# Side-chain replacements in a minibinder against glutaredoxin

The binder covers the surface around the active-site CPYC motif of glutaredoxin, a patch formed by several loops and their neighbouring helices. It is a 75-residue helical minibinder.

Target sequence: MAKVEIYTTPFCPYCERAKALLARKGIAFEEKDAPHGSQARRDAIERSGGRTTVPQIFIDGRAVGGSDDLAALERAGKLDALLTGQSGSP

Starting binder: SRRRRALVKEMRAQLKEQEPRVAQLPPELAARIRRKARALKRILARIGDVSPAEFERVERRAKALMFVIAERIPN

Co-folded model of the target and the binder:
């Protein structure tokens, strides 16, 4: 199973959408509280290559983007492979 | 209190962050979103002055407005 990290804040509907998508797929994720001005928020900006918003989602350390990006991967049929079938050697 | 100030600070930051995206919405939707944002800003201006008994209710109303605003804006 891939390692999934998501940077969020407590009142972030996009964050809730991203988490709901992951939950529907049965995927555990590490949630990192990243309010404006926090170190976690600065980490998310740096790791994403400059994106300043939440959520910021990382799968196996790779920046996926935000809620819309995650949903686009799911619509394209690409998300399951990232989360399960490509995470380890058979 | 420190908790109230942190809430206000974060919600104001999110409203500012969303503003460029509101400008990209259809004009009628942008107008509705801006009205809700103004209502939220009024709540945030006074939430530090409400009694502790009222704070949780006012906080829930502020969060509900933030959620409605964000539902209409791409991210």
């Amino acid at each position: 199973m891939a390692k999934v990290e998501i940077y969020t804040t407590p009142f972030c509907p996009y964050c809730e959408r991203a988490k709901a998508l992951l939950a529907r797929k049965g995927i555990a994720f590490e949630e990192k509280d990243a309010p404006h001005g926090s170190q976690a928020r600065r980490d998310a900006i740096e790791r994403s290559g400059g994106r300043t918003t939440v959520p910021q989602i990382f799968i196996d350390g790779r920046a996926v983007g935000g809620s819309d990006d995650l949903a686009a991967l799911e619509r394209a049929g690409k998300l399951d492979a990232l989360l399960t079938g490509q995470s380890g050697s058979p | 209190s420190r908790r109230r100030r942190a809430l206000v600070k974060e919600m104001r930051a999110q409203l500012k962050e969303q503003e460029p995206r509101v400008a990209q919405l259809p004009p009628e939707l942008a107008a509705r979103i801006r009205r809700k944002a103004r209502a939220l800003k009024r709540i945030l201006a006074r939430i530090g002055d409400v009694s502790p008994a009222e704070f949780e209710r006012v906080e829930r109303r502020a969060k509900a407005l933030m959620f409605v605003i964000a539902e209409r804006i791409p991210n």

All structures here are computer models, and every effect on binding is predicted from them rather than measured. Each step is compared with the template, the best design so far, which is initially the starting binder.

## 1. F67D

For the binder in complex with the target, F67D is predicted to be an affinity-reducing change. It exchanges an aromatic ring in binder helix 3 for a short, negatively charged side chain. Neither version has a reliable placement on the target, so contacts cannot explain the loss. The template keeps F67.

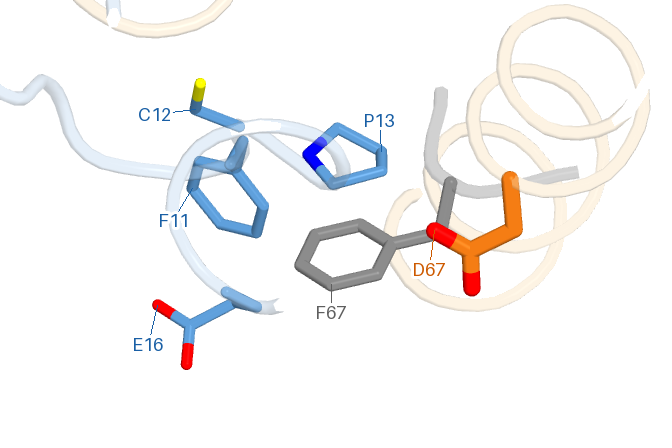
F67D near target F11, C12, P13 and E16, with the old side chain gray, the new one orange and target residues blue. These views use one predicted model apiece and draw its polar contacts as dashes; a bond that most other predictions lack is treated as absent in the text.

## 2. E10G

With E10G, the modelled complex seems more loosely bound. Glycine removes an acidic side chain from binder helix 1 and generally destabilizes helices. Either effect could matter, but the binding geometry is uncertain before and after. The template keeps E10.

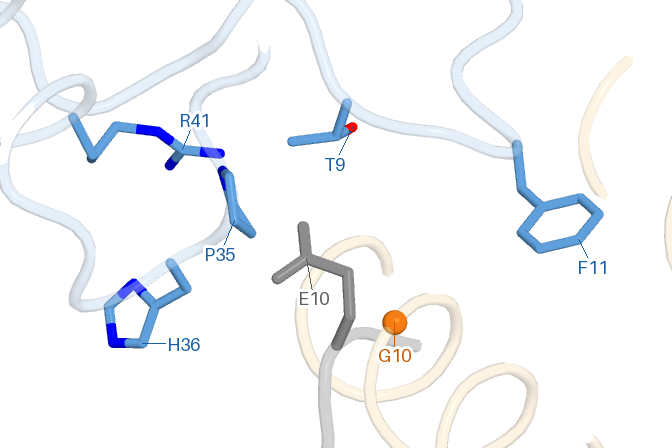
E10G with target T9, F11, P35, H36 and R41.

## 3. R21Q

The takeaway for R21Q is that predicted binding holds about steady. This position in binder helix 1 loses its positive charge but stays polar. Neither form settles convincingly onto the target, and the replacement is not carried forward.

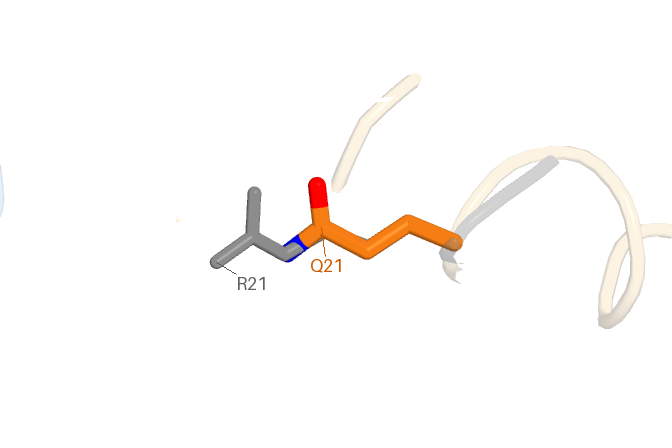
R21Q, with the old binder overlaid on the new pose and no target residue near enough to draw.

## 4. E17R

Here is what E17R does to this binder: it lowers predicted affinity. The replacement reverses a charge in binder helix 1 and lengthens the side chain. With both poses in doubt, no particular interaction can be blamed. The template keeps E17.

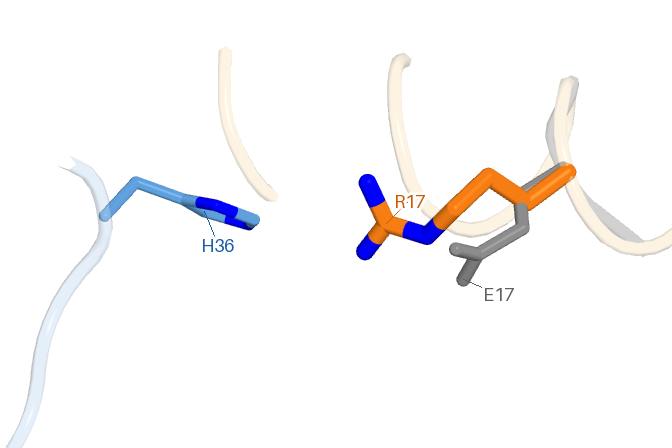
E17R beside target H36, with the old binder overlaid on the new pose.

## 5. P74M

In the modelled complex, P74M is a roughly affinity-neutral change. The template has no dependable pose, whereas the variant rests M74, in the binder's terminal loop, against target P13 and Y14. A flexible, nonpolar side chain suits those rings, but the contact brings no clear advantage. The template keeps P74.

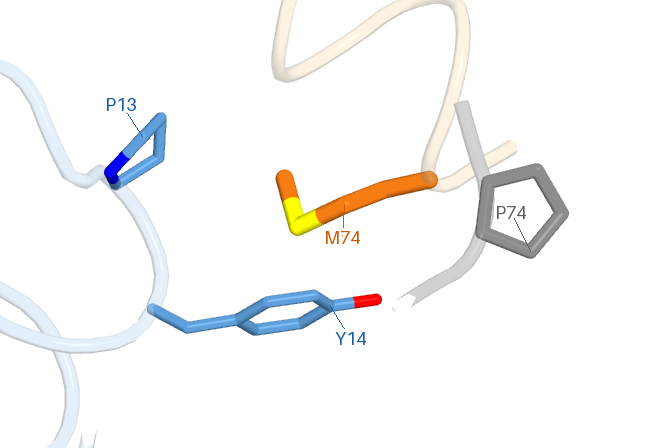
P74M beside target P13 and Y14, with the old binder overlaid on the new pose.

## 6. A13T

With A13T, the complex is predicted to be more loosely bound. Threonine adds a branched side chain to binder helix 1 and favors helices less than alanine does. Its bulk may be unwelcome, although neither model supplies trustworthy contacts to support that. The replacement is dropped.

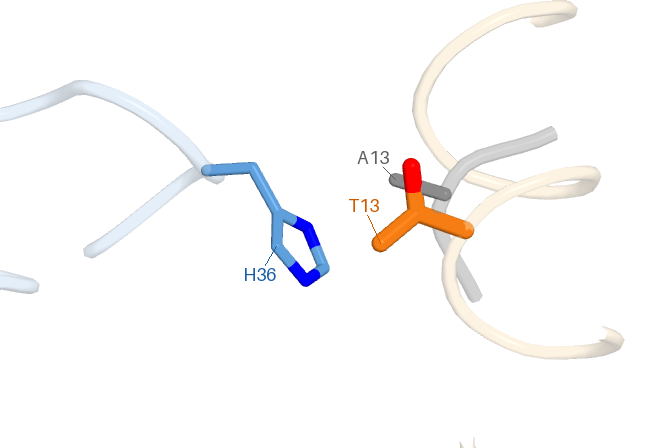
A13T next to target H36.

## 7. N75L

The takeaway for N75L is that computed binding deteriorates. The binder's last residue trades an amide that can form hydrogen bonds for a hydrocarbon of similar size. The binder's placement remains unresolved, leaving the cause open. The template keeps N75.

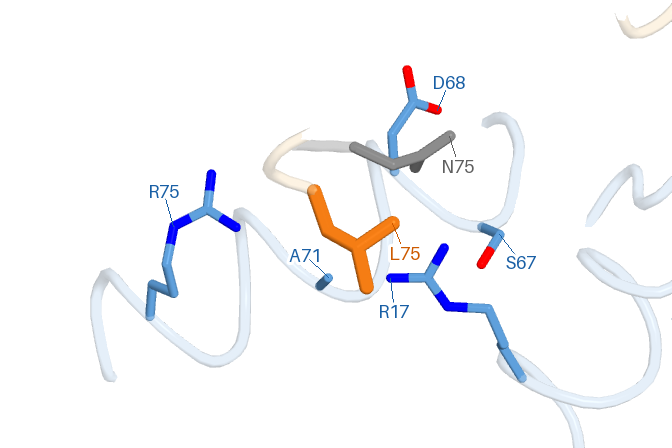
N75L with target R17, S67, D68, A71 and R75, the old binder superimposed on the new pose.

## 8. M66F+I73W+N75Y

Together, M66F+I73W+N75Y leave predicted affinity essentially unchanged. They put aromatic rings into binder helix 3 and the terminal loop, yet no well-defined interface emerges. The individual effects could be small or could cancel. None of these replacements is retained.

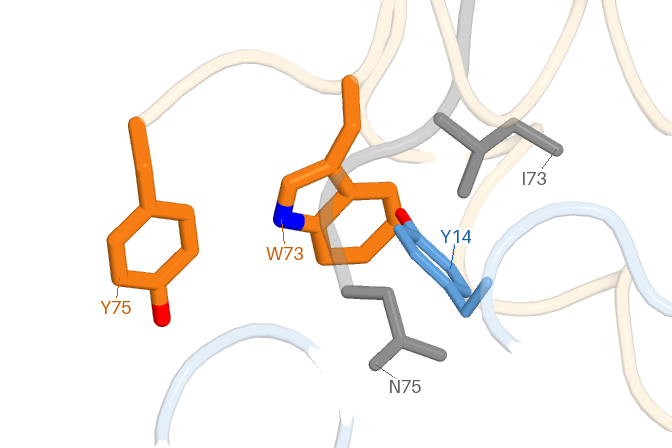
I73W+N75Y near target Y14, with the old binder superimposed on the new pose.

## 9. I73V

For the binder in complex with the target, I73V is predicted to be an affinity-enhancing change. The previously uncertain pose becomes defined, with the backbone of binder V73 hydrogen bonding to target Y14. Valine keeps isoleucine's branching but is one carbon smaller. Since the bond comes from the main chain, the smaller side chain may help indirectly, by letting the terminal loop settle against the target. This variant becomes the template.

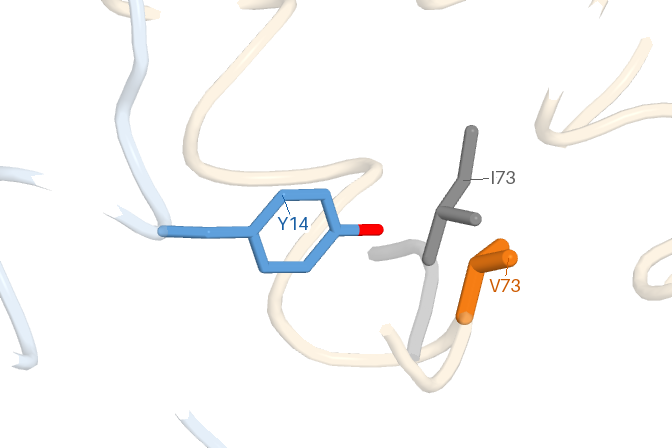
I73V beside target Y14.

## 10. A13G

With A13G, the modelled complex seems more tightly bound. In binder helix 1, A13 lies against target H36, while glycine only grazes it. Given that the larger threonine fares worse in step 6, a plausible reading is that space here is tight, and removing the methyl group lets the helix sit more comfortably beside the histidine. A13G joins I73V in the template.

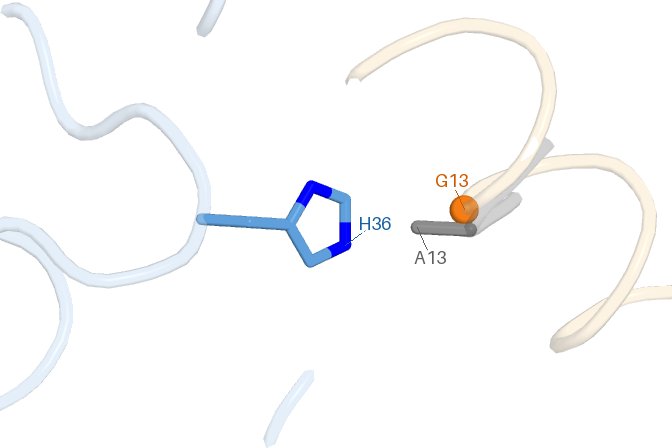
A13G next to target H36.

## 11. A70I

The takeaway for A70I is that predicted binding deteriorates sharply. A70, in binder helix 3, nestles against target P13 and Y14, and its backbone hydrogen bonds to target R17. With isoleucine, the binder can no longer be placed reliably. The close approach probably leaves room for a methyl group but not for a larger, branched side chain, even a nonpolar one. The template keeps A70.

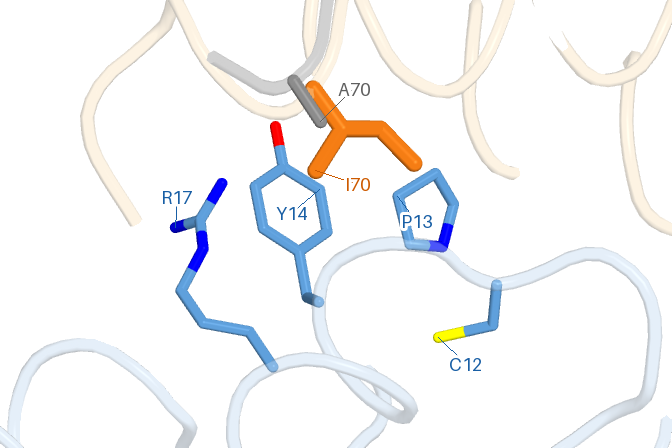
A70I with target C12, P13, Y14 and R17, the variant overlaid on the earlier design's pose.

## 12. E10L

Here is what E10L does to this binder: it greatly lowers predicted affinity. E10, in binder helix 1, lies along target T9, P35 and H36, and hydrogen bonds to both the backbone and side chain of that histidine. The leucine variant has no settled pose. Leucine offers bulk but no side-chain hydrogen bonds, so the polar end of glutamate appears important, which also fits the loss with glycine in step 2. The template keeps E10.

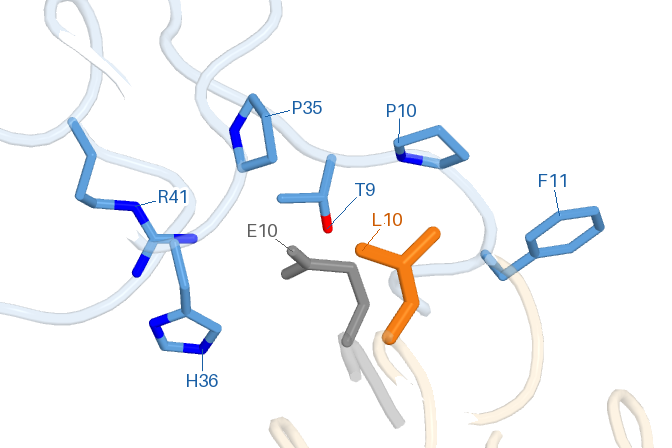
E10L among target T9, P10, F11, P35, H36 and R41.

## 13. K63I+F67R+E71A

In the modelled complex, K63I+F67R+E71A is an affinity-enhancing change. All three positions lie in binder helix 3. Binder F67 leans on target P13 and E16; arginine preserves the proline contact and forms a salt bridge with the glutamate. Binder K63 has no persistent partner, and its replacement just brushes target F11. Binder position 71 skims target R17 both before and after.

The new charge pair is an appealing explanation, consistent with the poor showing of aspartate in step 1, but no variant isolates its contribution. All three replacements enter the template.

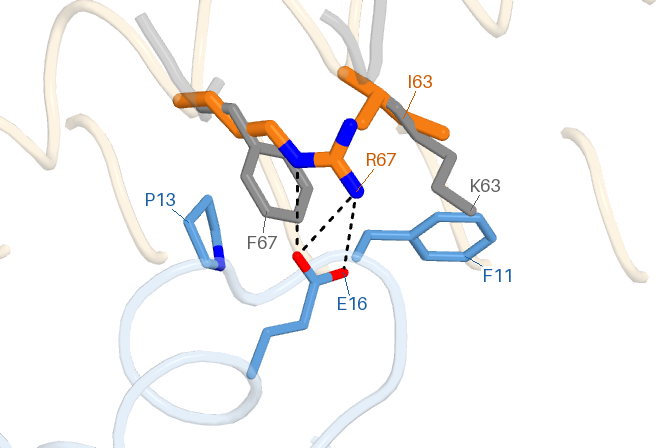
K63I+F67R with target F11, P13 and E16.

## 14. E59Y

With E59Y, the modelled complex seems much more loosely bound. E59, in binder helix 3, hardly reaches target F11, whereas tyrosine makes fuller contact with its ring. Contacts also shift along helix 1. Binder E10 now meets target F11, binder Q14 meets target H36, and binder R21 hydrogen bonds to target Y14. Meanwhile, binder R3 leaves target F11, and binder K9 loses both its packing against target H36 and its hydrogen bond to that residue's backbone.

The added ring may displace helix 1 from a better arrangement, at a cost the new contacts do not repay. The template keeps E59.

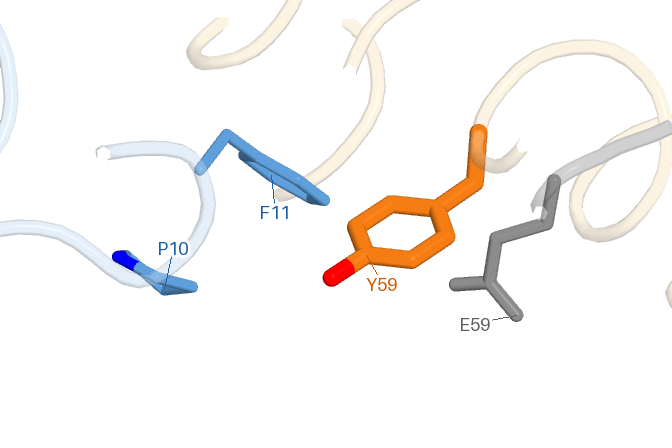
E59Y beside target P10 and F11.

## 15. L7H+E10D+E17D

The takeaway for L7H+E10D+E17D is that computed binding deteriorates greatly. In the template's helix 1, L7 rests on target F11 and E10 hydrogen bonds to target H36. Binder E17 also hydrogen bonds to that histidine, forms a salt bridge with target R41 and touches target T53. The variant lacks a credible binding geometry.

Aspartate keeps glutamate's charge with less reach, and histidine is more polar than leucine. Any of these differences could be responsible, and their effects cannot be separated. All three replacements are dropped.

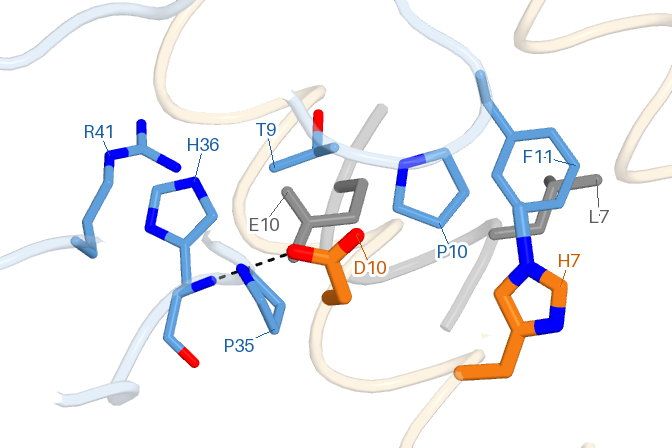
L7H+E10D among target T9, P10, F11, P35, H36 and R41.

## 16. V73P

Here is what V73P does to this binder: it sharply lowers predicted affinity. The template's terminal loop hydrogen bonds to target Y14 through the V73 backbone, and with proline the whole pose becomes uncertain. Proline restricts the main chain and lacks an amide hydrogen, so it plausibly disrupts that bond or the loop shape that permits it. The template keeps V73.

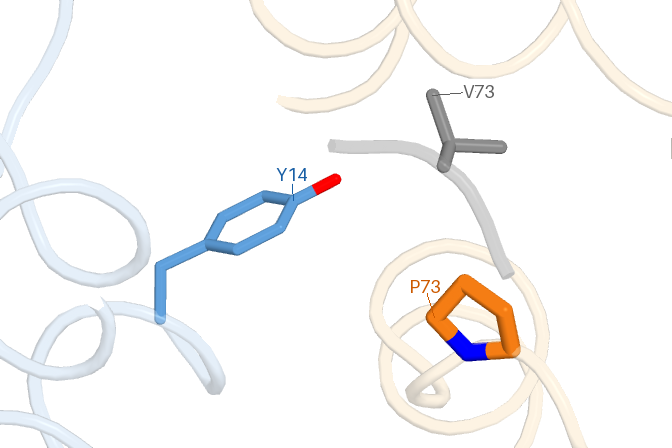
V73P beside target Y14, with the variant overlaid on the earlier design's pose.

## 17. A71W

For the binder in complex with the target, A71W is predicted to be an affinity-reducing change. At this position in binder helix 3, alanine and tryptophan both make only glancing contact with target R17. The large ring gains no new partner, and the contacts do not explain the decline. The template keeps A71.

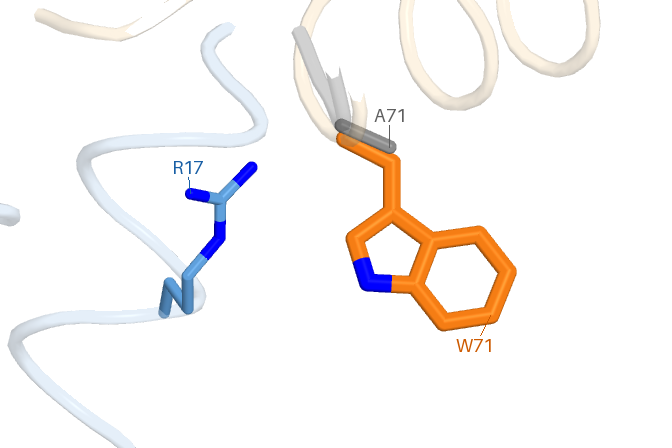
A71W next to target R17.

## The resulting design

The best design is the template from step 13, carrying A13G+K63I+F67R+E71A+I73V. Its predicted binding is far better than that of the starting binder, and its interface is modelled with confidence.

Final binder: SRRRRALVKEMRGQLKEQEPRVAQLPPELAARIRRKARALKRILARIGDVSPAEFERVERRAIALMRVIAARVPN

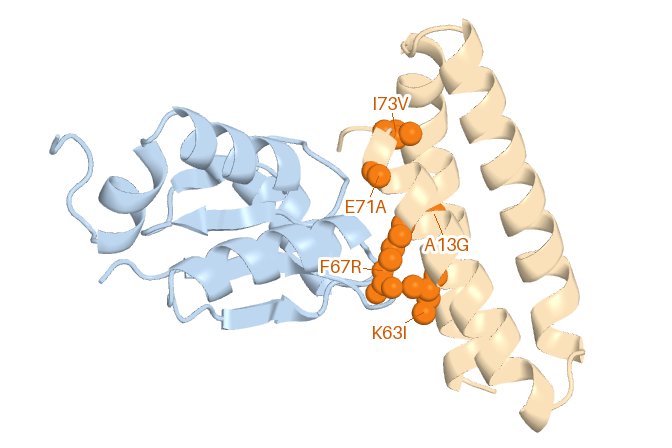
The whole final complex, with the target pale blue, the binder pale orange and side chains that differ from the start shown as orange spheres.

## What this target wants from a binder

Along helix 1, the predictions favor long polar side chains facing target H36. Binder E10 and E17 hydrogen bond to it, with E17 also pairing with target R41, while binder K9 bonds to the histidine's backbone. Nearby, binder R3, L7 and M11 supply packing surface for target F11. The binder's glutamines add hydrogen bonds, Q14 to the backbone of target F11 and Q18 to target Y14.

On helix 3, the favored design covers target P13 with binder M66, R67 and A70, and sets the arginine's positive charge against target E16. That arginine is supported only in combination with binder I63 and A71. In the terminal loop, the backbone of binder V73 bonds to target Y14. Binder N75 lies against the same ring and hydrogen bonds with target V54 and D68.

The predictions also favor modest size where the chains come close: glycine at binder position 13, alanine at 70 and valine at 73. They disfavor extra bulk at binder positions 13 and 70, tyrosine at 59, tryptophan at 71, aspartate at 67, proline at 73, leucine at 75, and loss of the glutamates at 10 and 17.